Researcher: The target is ribosomal RNA large subunit methyltransferase H from Candidatus Kaiserbacteria.

Target sequence: MQLHFMFGGGRFDADAAALGSDYEKRLARTEKVTIQLITSKEKDAVRRRDDESAKMLKAISDDDFVIVFDERGMRYTSEKFAQILSRAEANSMRVICIVGGAYGINDAVRSRANVLIAFGDMIFPHDLARIMVLEQAYRARSIASGSKYHHAG

Starting binder: EKLILDVRVRDSAGRERELRLYVDVEEGEEGMFFVTVAADADVDSAELRQVRRHARDGAKRALGDEVNALFITVDEDADGAELLAR

A model of the two together, with the target as the first chain:
Amino acid sequence: MQLHFMFGGGRFDADAAALGSDYEKRLARTEKVTIQLITSKEKDAVRRRDDESAKMLKAISDDDFVIVFDERGMRYTSEKFAQILSRAEANSMRVICIVGGAYGINDAVRSRANVLIAFGDMIFPHDLARIMVLEQAYRARSIASGSKYHHAG
Amino acid sequence: EKLILDVRVRDSAGRERELRLYVDVEEGEEGMFFVTVAADADVDSAELRQVRRHARDGAKRALGDEVNALFITVDEDADGAELLAR
């Protein structure tokens, strides 16, 4: 099984990159992990969002299980997200986690999603959202393996 | 909920045919839906991907905004479509 991350927008800021790389390395110890940055040269907000979304859709196959992190999704606990990720692994050989760029993703990406997840009612910058998704994926693995990283509340 | 979908698929040799898909949708908690789908004929790997896509799209159309998480299982057992049709 492959866990693939599609992040809209450019590279991480330098400080965010170190933390993201740490979680990526932790995940990679037990599974195949890849990160793809999806960017656009469009200047207009709507055209950039749509261009990034189209590029994401082009890279997705019908066999992929697609989890989209988006404000319109349901809010889940870390334990429920671990369950969702485990079920996704049983459903597909490749699981894709998507975080939009500064202007989000469009309705075509939402329609393709198998699961739509929101972190809550607050707004986060996209670099922090990327780190949160990586951290929650690692936490989900800790829950599945019984590791002490996750402390049930 | 049960759905019947008549769909056109293309096999790995490029030949088109119609399949009847029997789709059983079970609602779980927290916007989760579990879909079992079976075709009325044996399918190859190219057709299987299309069956999965048609089941996903059909279930989303039938359920609308209720669906937050959709998990799809294709029943590849020779008796799968017969069981779902009952």

Modeller: All structures and binding effects here are computed predictions, with no experimental measurements behind them.

Researcher: The first trial makes K60M+F71L in the binder. What happens?

Modeller: The pair is predicted to impair binding severely. Binder Lys60, on the first helix, hydrogen-bonds to the backbone of target Ser111 and Ala113, while binder Phe71, on the fourth strand, packs against target Phe65, Ile84 and Arg87. Methionine cannot donate those bonds and leucine offers less surface. Either loss could explain why the variant has no reliable placement.

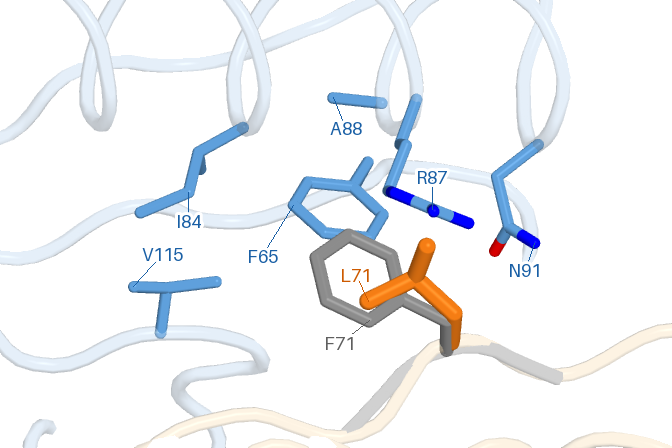
F71L overlaid on the earlier pose near target Phe65, Ile84 and Arg87, with the old side chain gray, the new one orange and target residues blue. These views use one predicted model apiece and draw its polar contacts as dashes; only those that persist from model to model count as bonds in the text.

Researcher: What about M32L+L70P?

Modeller: That variant is less likely to bind, by the model, and its position is uncertain. Binder Met32, on the third strand, lies against target Tyr76, Lys80 and Ile84, and branched leucine may fit differently. Binder Leu70 pairs backbone to backbone with target Asn114. Proline lacks a backbone NH and suits strands poorly, so it may disrupt that pairing.

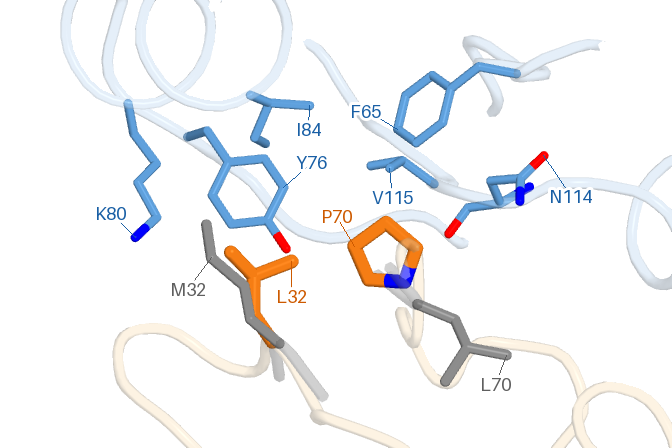
M32L+L70P with target Tyr76, Lys80, Ile84 and Asn114.

Researcher: And M32E+D57E?

Modeller: This is predicted to improve binding, and it becomes the current lead. Binder Glu32 trades methionine's packing for salt bridges to Lys80 and Arg87, positive residues on a target helix. Binder Arg56 also gains a salt bridge to target Asp62. Helix position 57 makes no lasting contact before or after, so charge pairing at 32 is the likelier cause, though it is not isolated.

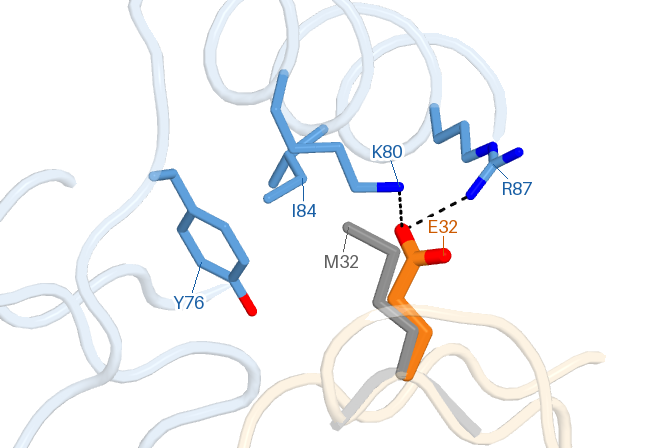
M32E with target Tyr76, Lys80, Ile84 and Arg87.

Researcher: How does A69Q+T73K compare with the current lead?

Modeller: It is predicted to be harmful. Both sites are on the binder's fourth strand. Ala69 rests on target Val115; glutamine keeps that contact, reaches target Tyr76 and Ile84, and hydrogen-bonds to the tyrosine. Binder Lys73 only grazes target Asn91, where threonine had no stable contact. The added contacts do not explain the setback.

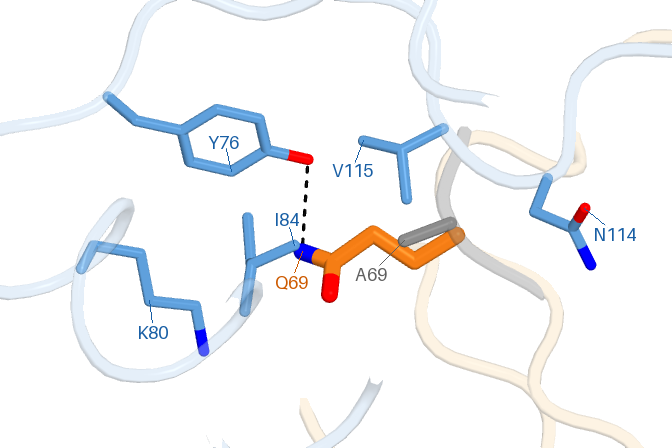
A69Q with target Tyr76, Ile84 and Val115.

Researcher: What does R56N+K60I do on the binder's first helix?

Modeller: It leaves the design much less likely to bind, by the model, with no dependable pose. Binder Arg56 forms a salt bridge with target Asp62 and lies against target Arg112 despite their like charges. Binder Lys60 bonds to the backbone of target Arg110, Ser111 and Ala113. Asparagine and isoleucine are shorter and uncharged, so they probably cannot maintain these links.

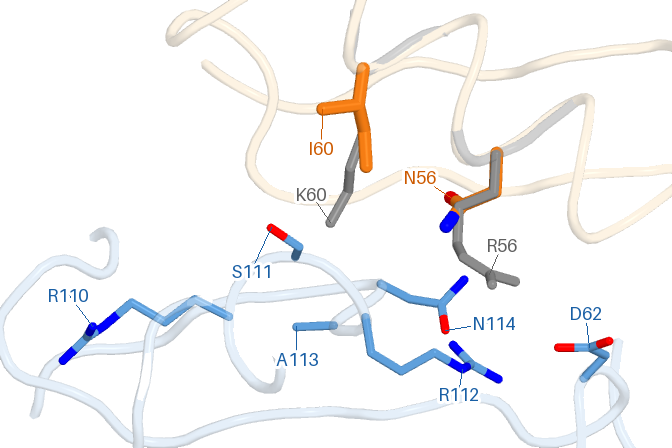
R56N+K60I overlaid on the earlier pose near target Asp62, Ser111, Arg112 and Ala113.

Researcher: And V43L+R52I?

Modeller: These replacements are predicted to be helpful, and both enter the current lead. On the binder helix, Ile52 packs against target Asp63, where arginine made a salt bridge. Loop position 43 has no persistent contact either way. Binder Arg56 gains a hydrogen bond to the backbone of target Asp62, while binder Lys60 loses its bond to target Arg110. The helix may sit more favorably, but the contacts give no clear reason.

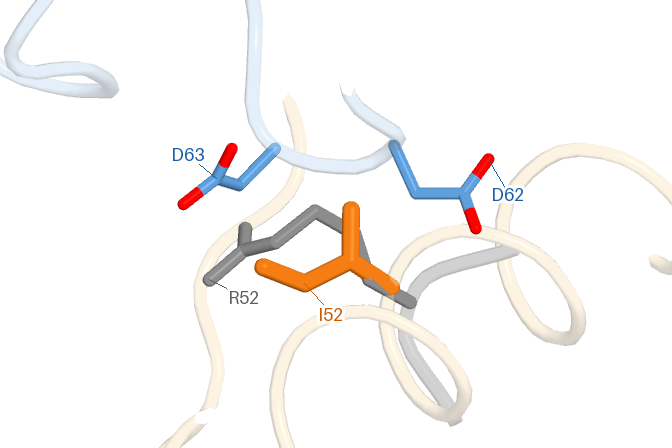
R52I with target Asp62 and Asp63.

Researcher: What follows from E30Y+F34I?

Modeller: A large impairment of binding is predicted. Binder Phe34, on the third strand, packs against target Arg87, which isoleucine only brushes. Binder loop residue 30 swaps a faint contact with target Met74 for faint ones with target Lys80 and Gln83. Binder Glu32 also loses its salt bridge to Lys80, and binder Ala69 leaves target Val115. An aromatic face suits arginine's flat end, so removing it may loosen this region.

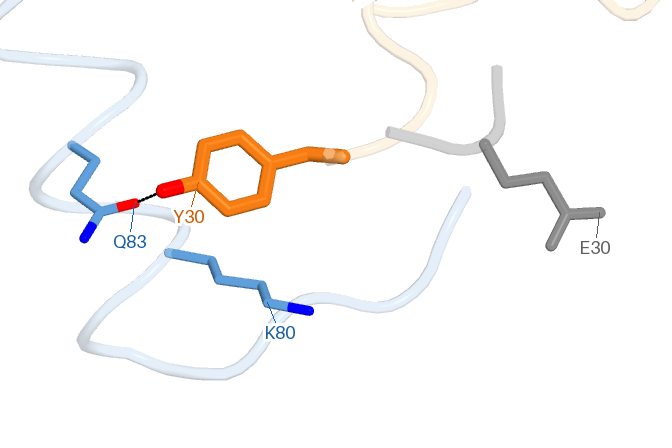
E30Y near target Lys80 and Gln83, with the old binder overlaid on the new pose.

Researcher: How does N68Y+L70F fare?

Modeller: It is predicted to be very harmful. Binder Asn68, in a loop, hydrogen-bonds to target Tyr76 and the backbone of target Met74 and Leu116. Tyrosine packs against target Gly73 and Met74 and keeps the main-chain pairing with Leu116, but loses the other bonds. Binder Phe70 retains only part of leucine's backbone bonding to target Asn114. Binder Glu30 gains a backbone bond to Tyr76, apparently too little to replace the small amide's network.

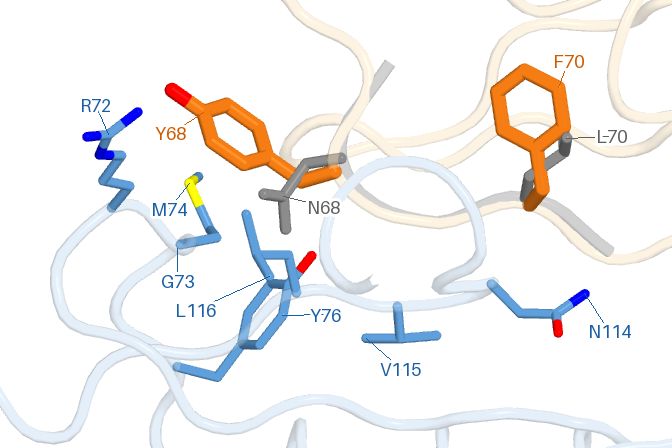
N68Y+L70F with target Met74, Tyr76, Asn114 and Leu116.

Researcher: And T73D+D79T?

Modeller: By the model, this design is more likely to bind, so it takes over as the current lead. Binder Thr73 only skims target Asn91, and aspartate makes no stable contact. Binder loop position 79 has none with either side chain. The contacts leave this gain unexplained.

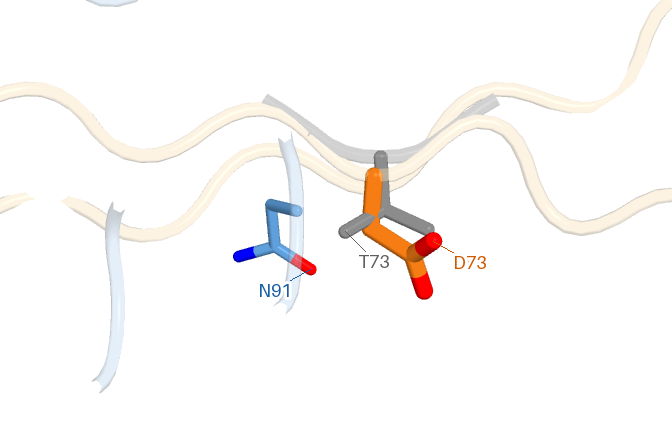
T73D with target Asn91.

Researcher: What is the effect of E29D+R53A?

Modeller: Predicted binding is sharply impaired. Binder Glu29, on the second strand, forms a salt bridge with target Lys80, which the shorter aspartate loses despite carrying the same charge. On the binder helix, Ala53 still touches target Asp62 but cannot keep arginine's salt bridge. Both reach and charge seem to matter, though the effects cannot be separated.

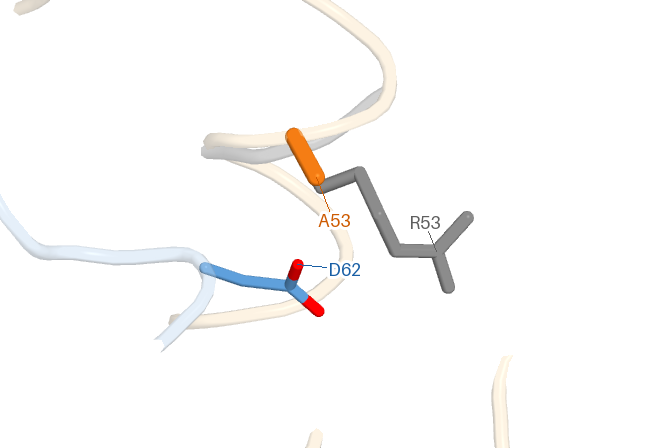
R53A with target Asp62.

Researcher: What about F34Y+L70I?

Modeller: The pair is predicted to impair binding, and the binder settles elsewhere. Its Tyr34 leaves target Arg87 to pack against target Arg11 and Leu37 and bond to the backbone of target Phe12. Binder Ile70 lightly touches target Ile35, with the pairing to target Asn114 gone. These contacts describe the new placement without showing why such modest replacements produce it.

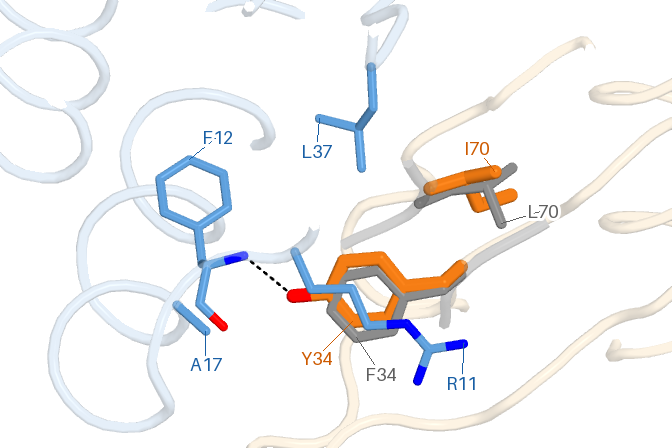
F34Y+L70I near target Arg11, Phe12 and Leu37, with the old binder overlaid on the new pose.

Researcher: And R49A+A69S?

Modeller: The model makes this variant less likely to bind. On the binder helix, Ala49 still packs against target Asp63. Binder Ser69 stays on target Val115 and adds a hydrogen bond to target Tyr76, as glutamine did. Losing a positive charge near Asp63 could be costly, as could placing a polar group against valine.

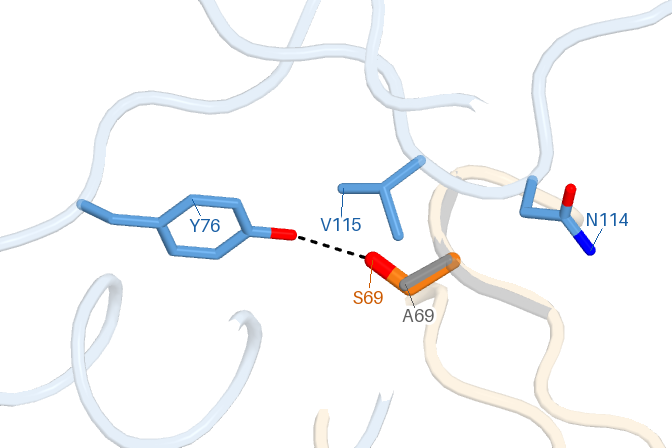
A69S with target Tyr76 and Val115.

Researcher: How about E29Q+A69V?

Modeller: That combination is predicted to be strongly harmful, and the pose changes. Binder Gln29 gives up the salt bridge to target Lys80 and lies against target Ala14. Binder Val69 moves from target Val115 to target Ser21 and Lys25. The missing charge may release the original site, or branched valine may fit it poorly.

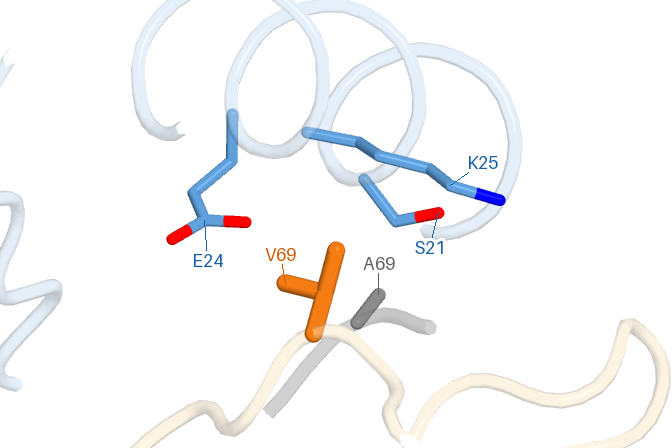
A69V near target Ser21 and Lys25, with the old binder overlaid on the new pose.

Researcher: What comes of E29V+R56Q?

Modeller: The design is far less likely to bind, by the model, and cannot be placed reliably. Binder Val29 has no charge to offer target Lys80. Binder Arg56 bonds to the backbone of target Asp62 and packs against target Arg112, contacts that glutamine may be too short to keep. Relieving the like charges of the arginines does not rescue this pair.

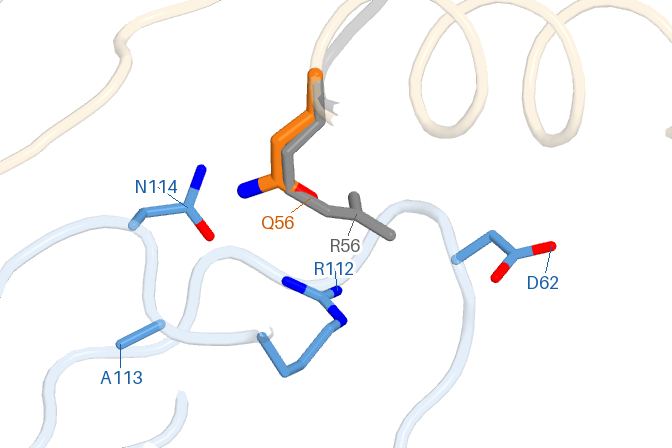
R56Q overlaid on the earlier pose near target Asp62 and Arg112.

Researcher: And I52Y+F71E?

Modeller: Binding is predicted to be greatly impaired, with no trustworthy pose. Tyrosine adds bulk where binder Ile52 meets target Asp63. Glutamate replaces binder Phe71's ring with a charge beside target Phe65 and Ile84. Target Arg87 is nearby, but burying an acid against those hydrophobic residues is probably unfavorable.

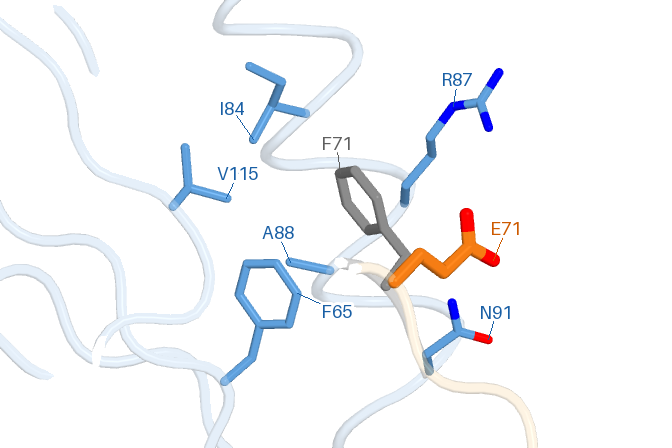
F71E overlaid on the earlier pose near target Phe65, Ile84 and Arg87.

Researcher: What happens with F34W+K60M?

Modeller: These replacements are predicted to be highly harmful, and the binder relocates. Its Trp34 packs against target Arg11, Phe12, Ala17 and Leu37 instead of Arg87, much as tyrosine did. Binder Met60 has no lasting contact, losing the bonds to target Ser111 and Ala113. The larger ring may favor the other surface, or the lost lysine may free the helix.

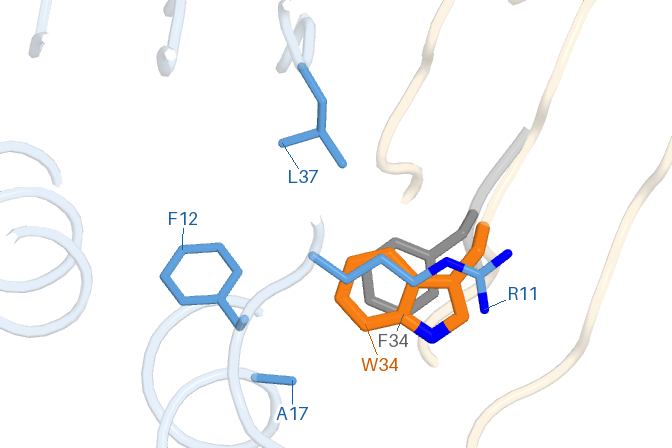
F34W near target Arg11, Phe12, Ala17 and Leu37, with the old binder overlaid on the new pose.

Researcher: And F34I+F71M?

Modeller: The model finds this much less likely to bind and offers no convincing placement. Binder Phe34 and Phe71 both pack against target Arg87, with Phe71 also covering target Phe65 and Ile84. Both replacements stay hydrophobic, which suggests that flat aromatic shape matters here too.

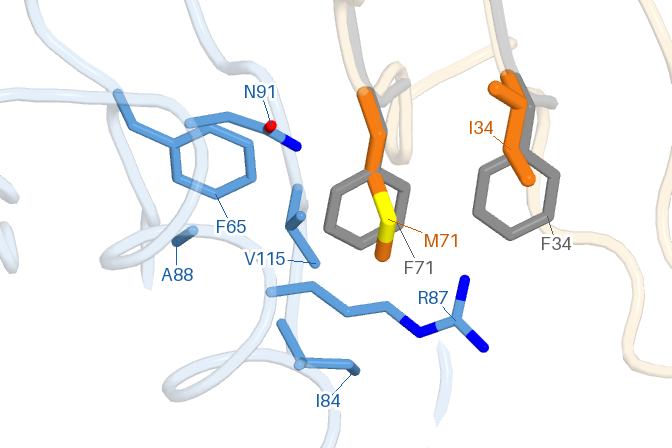
F34I+F71M overlaid on the earlier pose near target Phe65, Ile84 and Arg87.

Researcher: Which design is best overall?

Modeller: The one carrying M32E+V43L+R52I+D57E+T73D+D79T. By the model, it is far more likely to bind than the starting design, and its interface is confidently predicted.

Final binder: EKLILDVRVRDSAGRERELRLYVDVEEGEEGEFFVTVAADADLDSAELRQVIRHAREGAKRALGDEVNALFIDVDEDATGAELLAR

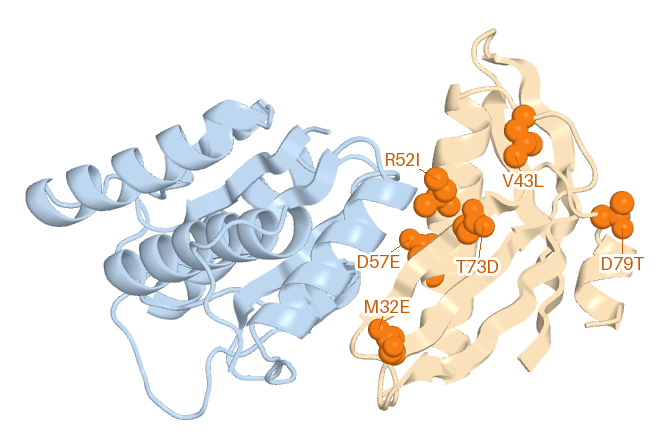
The final complex, with the target pale blue, the binder pale orange and side chains that differ from the start shown as orange spheres.

Researcher: What does this target want from a binder?

Modeller: Since every trial pairs replacements, individual preferences are inferences. The predictions favor glutamates at binder positions 29 and 32 facing target Lys80, and phenylalanines at 34 and 71 against target Arg87, with Phe71 also covering target Phe65 and Ile84.

Along the target's Asn114 to Leu116 stretch, they favor binder Asn68 for its hydrogen bonds, a small Ala69 against target Val115, and Leu70 pairing through its backbone.

On the binder helix, they favor long, positive side chains: Arg49 by target Asp63, Arg53 and Arg56 at target Asp62, and Lys60 reaching the backbone of target Ser111 and Ala113. Position 52 accommodates isoleucine against Asp63.

The predictions argue against shortening or neutralizing those charged anchors, exchanging either phenylalanine even for a similar residue, adding bulk at 68 or polarity or bulk at 69, and putting proline in the pairing strand. Extra contacts alone do not make predicted binding better.